# Mutations in a minibinder against a bacterial peptidylprolyl isomerase

The target was a peptidylprolyl isomerase from Alphaproteobacteria.

Target sequence: MLARIYTDLGNFVISFATSRAPVTCHYFLEIVRAGAFDHSSIFRIVNATNGEFRAETPIHIMQCGFNDTRAPFARTIAHESTQLTGLRHKKWTVSAAREGLGEVYPSFFICMEDEPELDFGGKRHPDGGGFAAFGKITDGFDVLESIYARAGSKEYLTQKIAIANATLVNGHPS

Starting binder sequence: SLIEEDEKEILKLKIEIYFVKRKLMQLEAEGEEDSDEGNELKKRLRRAKRRLRKRERQLKRRR

Here is the predicted structure of the unmutated complex.
Amino acid sequence: MLARIYTDLGNFVISFATSRAPVTCHYFLEIVRAGAFDHSSIFRIVNATNGEFRAETPIHIMQCGFNDTRAPFARTIAHESTQLTGLRHKKWTVSAAREGLGEVYPSFFICMEDEPELDFGGKRHPDGGGFAAFGKITDGFDVLESIYARAGSKEYLTQKIAIANATLVNGHPS
Amino acid sequence: SLIEEDEKEILKLKIEIYFVKRKLMQLEAEGEEDSDEGNELKKRLRRAKRRLRKRERQLKRRR
């Protein structure tokens, strides 16, 4: 299952690991099918120079969707840890933003480097559960690198990059 | 045990600090860090950090 994300700076494609992380994938596919990423954004970019939040455990990510933990679709789902799924946070891994364990909202992030501290048992989230990786980038790498270069002095962008919509991409008959 | 109670409270405080800091950074990006919500979160953050340091010292003394 593939989704294409349309941004003002170009498109990229997410491949969903539905067999490994079915609960998390279903959640995000539900959002895509509902058109519920319409008018969302890339709103946060963390790199080596601007990472002030939890600087003791640095990460390199791009966060997409809605910057609102109480947005529509926010809910608790089963937490599909990297220990359970075998999907580790490597460069180009796509993962679910969350508050508490399993408390997802309509936001995902893309790893711009290997990020082992986001895995189960890692130090990034203090509860030790890590984040639920559910997919990987398969197209639009140059677009994403171009967007990542737009990082400011702070993690949250003053000028967000608009996401117009997201659509399912079907390369084969279903 | 008292050690287990300290460890649970330390974790609770670390999680609270995590969410409060993240929310403050969101408000800062929106120009709202000096709003009523932002000011209340700053107070909550300072209080949680003090309580965390106190519990960490207590745990160290008990070990």

All structures and mutational effects described here were predicted by computation, and none was measured experimentally.

## The middle of the binder's first helix

The first variant combined Tyr18Thr and Met25Arg. In the parent, initially the starting design, Tyr18 lay against target Phe53, His125 and Pro126, and Met25 against target Glu155 and Tyr156. Predicted affinity decreased sharply, and the complex could not be modelled reliably. Removing a large ring and charging a nonpolar side chain could each have disrupted packing, but their effects were not separable.

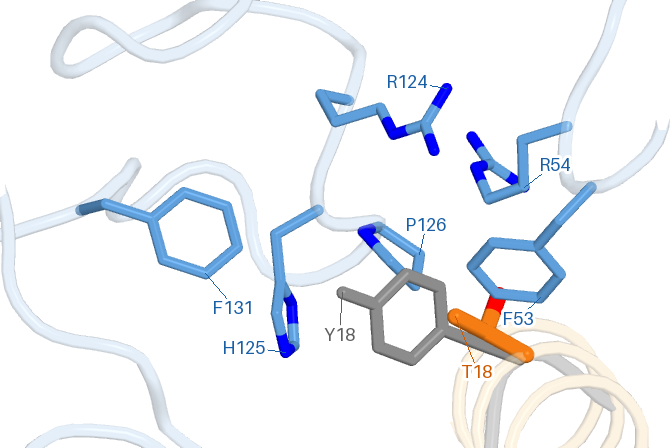
Tyr18Thr overlaid on the parent's pose near target Phe53, His125 and Pro126, with the old side chain gray, the new one orange and target residues blue. Each close-up shows one of several predicted models, with close polar atoms joined by dashes; only those that persist from model to model count as bonds in the text.

Arg22Glu reversed the charge of a binder residue that formed a salt bridge with target Glu99 and a hydrogen bond to the backbone of target Arg98. The result was a decrease in predicted affinity, with no dependable binding geometry. Glutamate could supply neither interaction and may have been repelled by Glu99 in this parent.

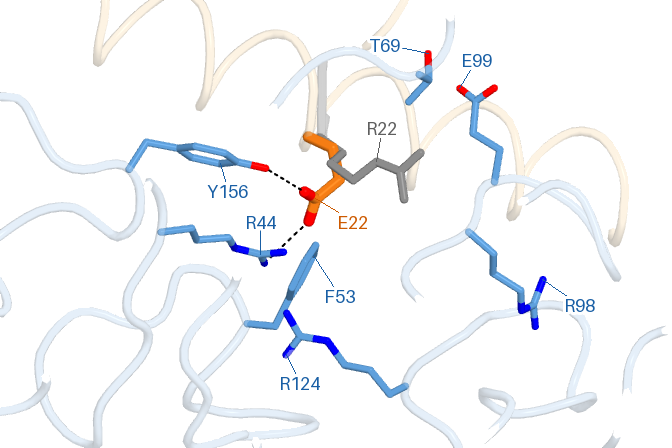
Arg22Glu with target Arg44, Arg98 and Glu99.

Gln26Met replaced a binder residue that hydrogen-bonded to target Asn67 and rested against both Asn67 and Tyr156. Predicted affinity was essentially unchanged, and the parent was retained. Methionine touched the same two residues without the hydrogen bond, while binder Arg22 lost its bond to the Arg98 backbone. Nonpolar packing may have roughly offset these losses.

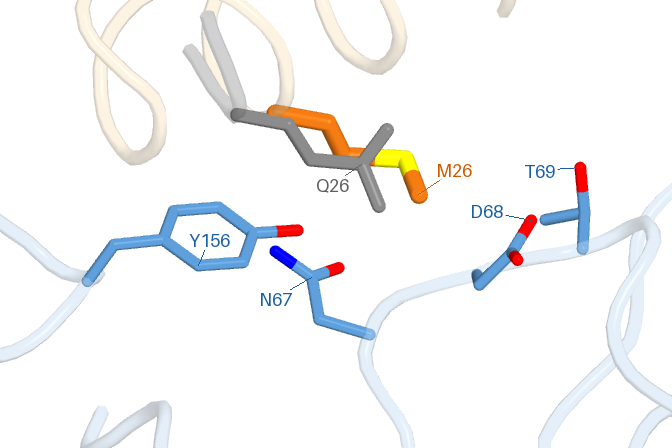
Gln26Met with target Asn67, Asp68, Thr69 and Tyr156.

## The face toward target Phe53 and its neighbors

Lys21Thr shortened a binder side chain that lay against target Phe53. Predicted affinity increased, and this variant became the parent. Threonine kept the Phe53 contact. Farther along the helix, binder Glu30 gained a salt bridge with target Lys160, and binder Glu28 stopped packing against target Lys154. A compact, uncharged residue may have fitted better beside the ring and let the helix settle differently.

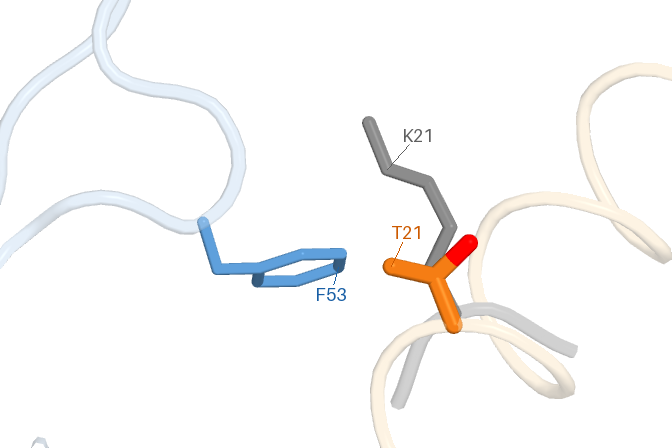
Lys21Thr beside target Phe53.

Tyr18Glu and Phe19Leu were tested together. Binder Tyr18 now contacted target Arg54 as well as Phe53, His125 and Pro126, while Phe19 touched target Glu99. A large decrease in predicted affinity followed, and no trustworthy complex was obtained. Placing a charge where a ring had packed was a plausible cause, although Phe19Leu may have contributed.

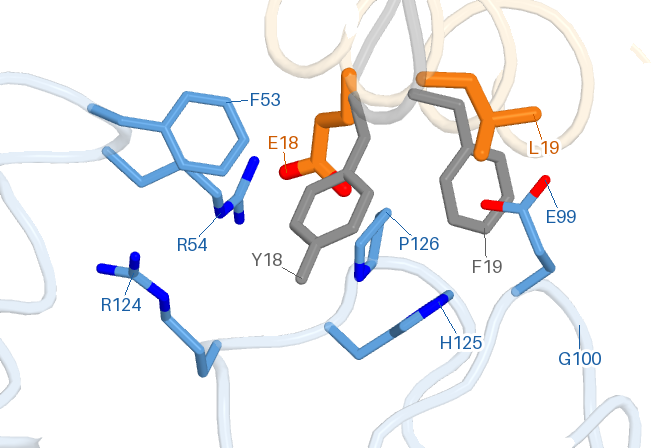
Tyr18Glu and Phe19Leu overlaid on the parent's pose, with target Phe53, Arg54, Glu99, His125 and Pro126.

The next variant paired Arg22Glu with Gln26Met. In the Thr21 parent, binder Arg22 touched target Phe53, hydrogen-bonded to Tyr156 and sat near the positive charge of Arg44. Gln26 still bonded to target Asn67 and lay against Tyr156. The pair increased predicted affinity, and both mutations were carried forward. Glu22 kept the Phe53 contact, Met26 touched Thr69 in addition to Asn67 and Tyr156, and binder Lys23 gained a hydrogen bond to Thr69. Relief of repulsion from Arg44 and broader methionine packing may both have helped. Neither mutation had helped alone in the starting design, so the gain apparently depended on their combination, on Thr21, or on both.

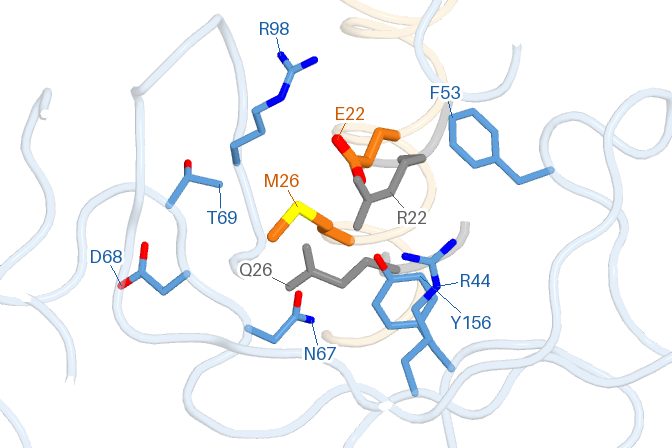
Arg22Glu and Gln26Met with target Arg44, Phe53, Asn67, Thr69 and Tyr156.

## The contacts with target Tyr156 and Pro126

Ala29Leu enlarged a binder residue whose methyl group rested on target Tyr156. Predicted affinity decreased steeply, and the binder could not be placed with confidence. The helix probably approached Tyr156 too closely here to accommodate leucine.

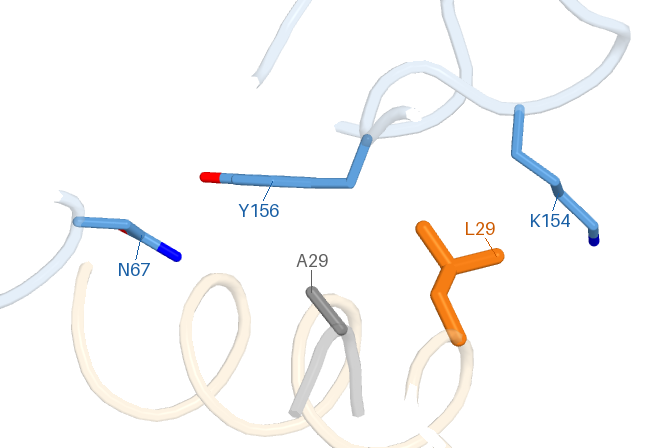
Ala29Leu with target Asn67, Lys154 and Tyr156.

Tyr18Phe was then combined with Ala29Leu, altering the binder ring that touched target Phe53, Arg54, His125 and Pro126 and the methyl group against Tyr156. Again, the decrease in predicted affinity was large and the binding geometry uncertain. Because Ala29Leu alone had done the same, this variant did not show whether the tyrosine hydroxyl mattered.

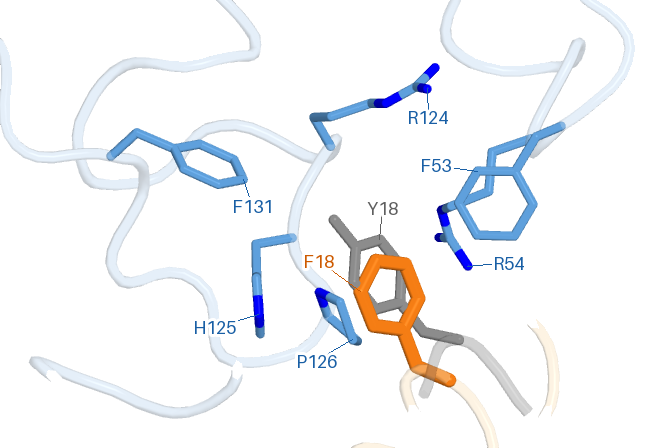
Tyr18Phe with target Phe53, Arg54, His125 and Pro126.

Another variant carried Tyr18Trp, Thr21Gln and Met26Gln. Binder Tyr18 and Thr21 both touched target Phe53, with Tyr18 also reaching Arg54, His125 and Pro126, while Met26 lay against Asn67, Thr69 and Tyr156. Together the mutations greatly decreased predicted affinity and left no reliable model of the complex. Two larger side chains may have crowded Phe53, but the return to glutamine at position 26 could also have played a part.

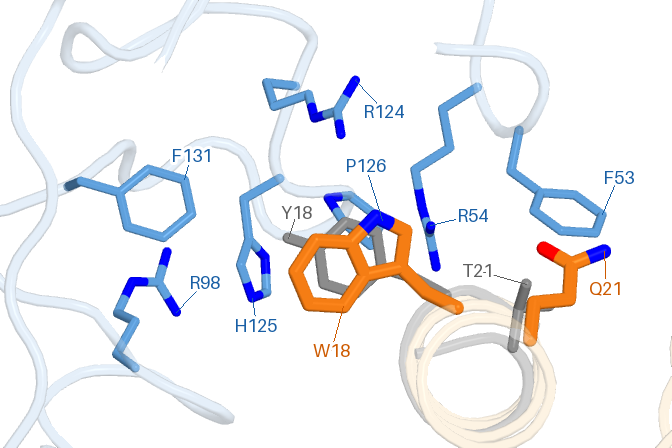
Tyr18Trp and Thr21Gln with target Phe53, Arg54, His125 and Pro126.

## The ends and center of the binding face

Ile15Val and Glu30Gln modified opposite ends of the binding face. Binder Ile15 rested on target Pro126 and Asp127, and Glu30 formed a hydrogen bond with Asn67 and a salt bridge with Lys160. This variant showed a decrease in predicted affinity. Valine touched His125 in place of the former partners, and glutamine only grazed Asn67. Either the altered packing or the lost polar interactions could have been responsible.

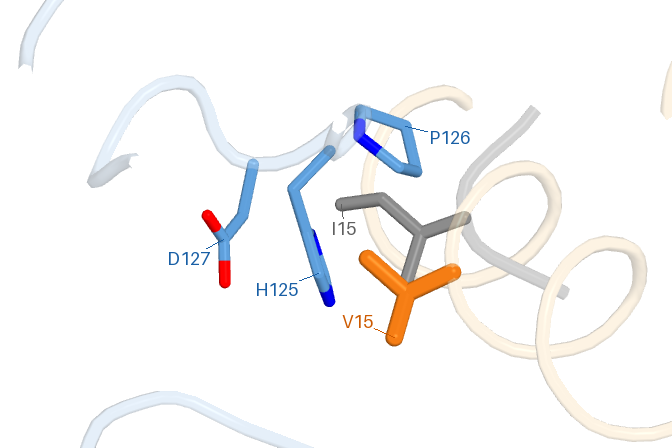
Ile15Val with target His125, Pro126 and Asp127.

Thr21Gln, tested alone, lengthened the binder side chain against target Phe53. Predicted affinity decreased markedly. Glutamine still touched the ring, but binder Tyr18 and Glu22 both lost contact with it, and Lys23 lost its hydrogen bond to target Thr69. New interactions with target Arg54, a backbone hydrogen bond for Tyr18 and a salt bridge for Glu22, did not compensate. With the earlier lysine result, this suggested that a short residue at position 21 allowed better packing around Phe53.

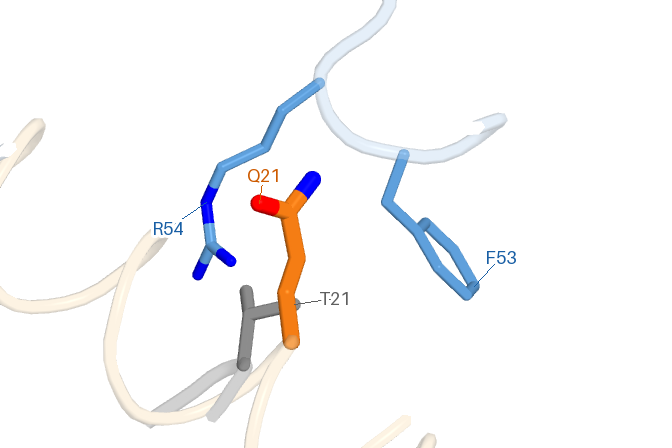
Thr21Gln with target Phe53 and Arg54.

Glu30Thr replaced the binder carboxylate that engaged target Asn67 and Lys160. Predicted affinity decreased. Threonine made no persistent contact with the target, probably because it was too short to reach these partners.

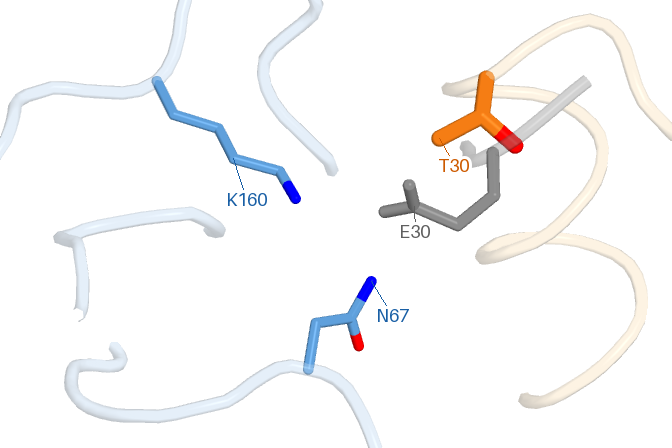
Glu30Thr with target Asn67 and Lys160.

Tyr18Trp was paired with Ala29Ser, changing the binder's contacts with target Phe53, Arg54, His125 and Pro126 at one site and Tyr156 at the other. The combination produced a large decrease in predicted affinity. Tryptophan kept the Arg54, His125 and Pro126 contacts but exchanged Phe53 for Phe131. Serine stayed against Tyr156 and added a hydrogen bond to Asn67. Losing Phe53 or putting a hydroxyl in a tight space may have outweighed the new contacts.

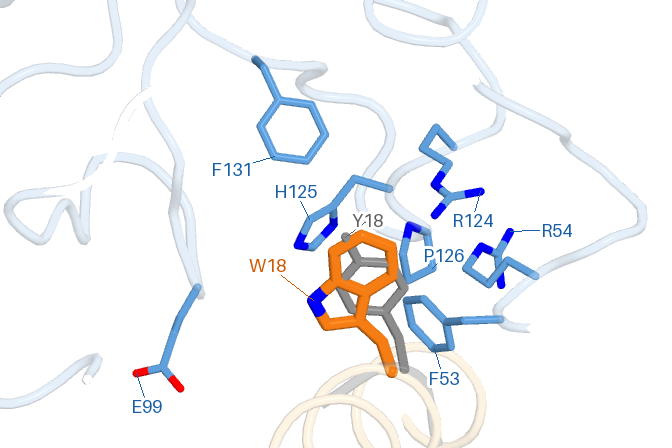
Tyr18Trp with target Phe53, Arg54, His125, Pro126 and Phe131.

## The margins of the interface and the Phe53 contact

Lys14Arg, Phe19Ala and Glu30Arg were introduced together. Binder Lys14 only brushed target Pro126, Phe19 lay against Glu99, and Glu30 bonded to Asn67 and Lys160. Predicted affinity increased substantially, and the variant became the parent. Arg14 remained marginal, Ala19 had no lasting target contact, and Arg30 hydrogen-bonded to the Asn67 backbone. Binder Met26 gained contact with target Asp68, while Lys23 lost its bond to Thr69. Arginine's reach to the backbone may have secured this end of the helix, and removing a phenyl ring from beside an acidic residue may also have helped. No single mutation could be credited, but neither Phe19 nor the Lys160 salt bridge was required in this combination.

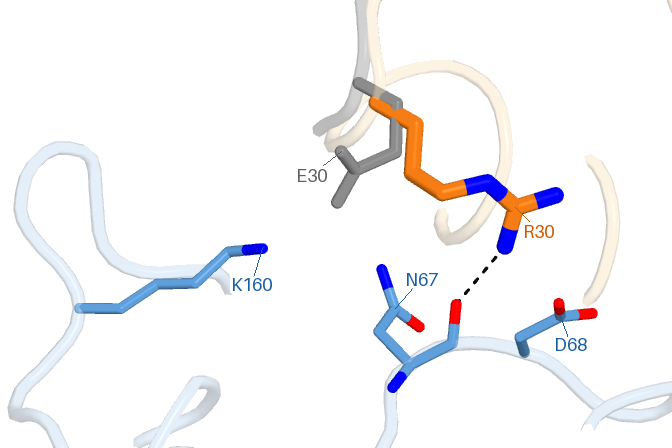
Glu30Arg with target Asn67, Asp68 and Lys160.

Ile15Glu and Ala29Gly changed the binder residues resting on target Pro126 and Asp127 and on Tyr156, respectively. Predicted affinity decreased relative to the new parent. Glutamate kept both contacts but brought a negative charge near Asp127. Glycine made only glancing contact with Asn67, Tyr156 and Lys160. Charge repulsion, the missing methyl group and glycine's tendency to destabilize helices were all possible causes.

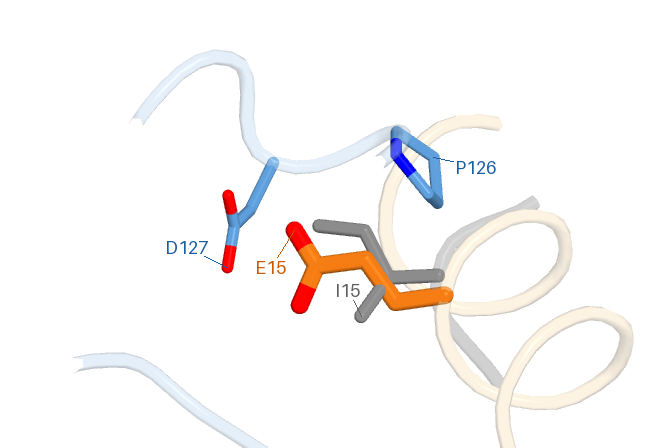
Ile15Glu with target Pro126 and Asp127.

Glu22Leu placed a nonpolar side chain at a binder position that touched target Phe53. The decrease in predicted affinity was large, and the binder's position could not be established. The Phe53 contact alone did not explain this, since leucine often packs well against aromatic rings. Its branched shape or lack of polarity may have suited the nearby target arginines poorly.

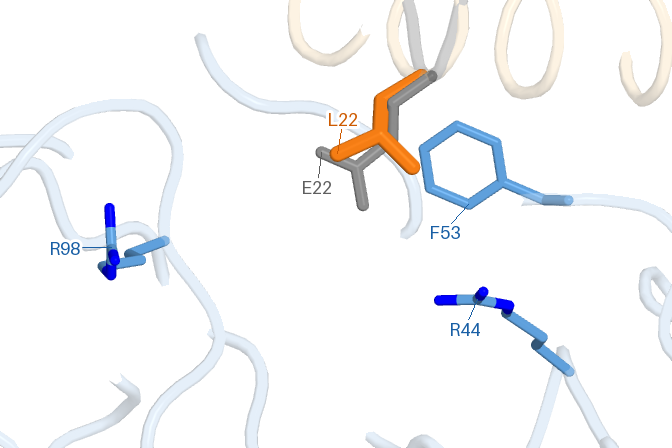
Glu22Leu overlaid on the parent's pose, with target Arg44, Phe53 and Arg98.

## The interface as a whole

The best design carried Lys14Arg, Phe19Ala, Lys21Thr, Arg22Glu, Gln26Met and Glu30Arg. Its interface was modelled with confidence, and its predicted affinity was much higher than that of the starting design.

Final binder sequence: SLIEEDEKEILKLRIEIYAVTEKLMMLEARGEEDSDEGNELKKRLRRAKRRLRKRERQLKRRR

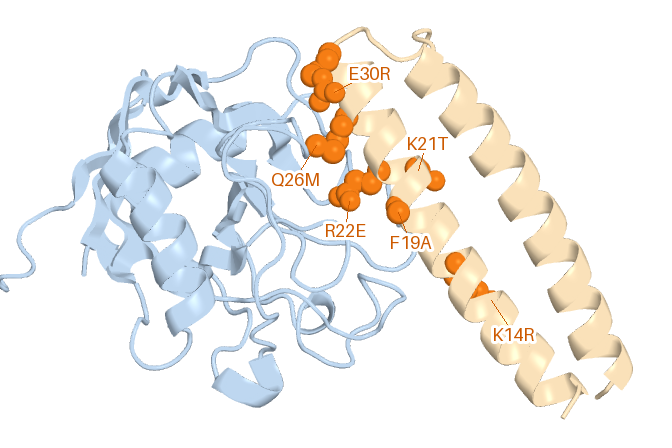
The final complex, with the target pale blue, the binder pale orange and the side chains that differ from the start shown as orange spheres.

The predictions favored a helix fitted closely against target Phe53 and Tyr156. Around Phe53, they favored binder Tyr18, a short Thr21 and Glu22, the last only once Thr21 and Met26 were present. Tyr18 also reached target Arg54, His125 and Pro126. Every variant that replaced it had much lower predicted affinity, although each carried other mutations. Nonpolar Ile15 covered target Pro126 and Asp127, and Met25 bridged Phe53 and Tyr156, but neither was tested alone.

Around target Tyr156 and Asn67, the predictions favored a flexible, nonpolar Met26, a small Ala29 and a long side chain at position 30 able to hydrogen-bond to Asn67, with arginine in the best design. Salt bridges edged the final interface, joining binder Lys23, Glu28 and Glu37 to target Glu99, Lys154 and Arg70, respectively, though these binder residues were never mutated. The changes most clearly disfavored were glutamine at position 21, leucine at 22 or 29, and shortening position 30 to threonine.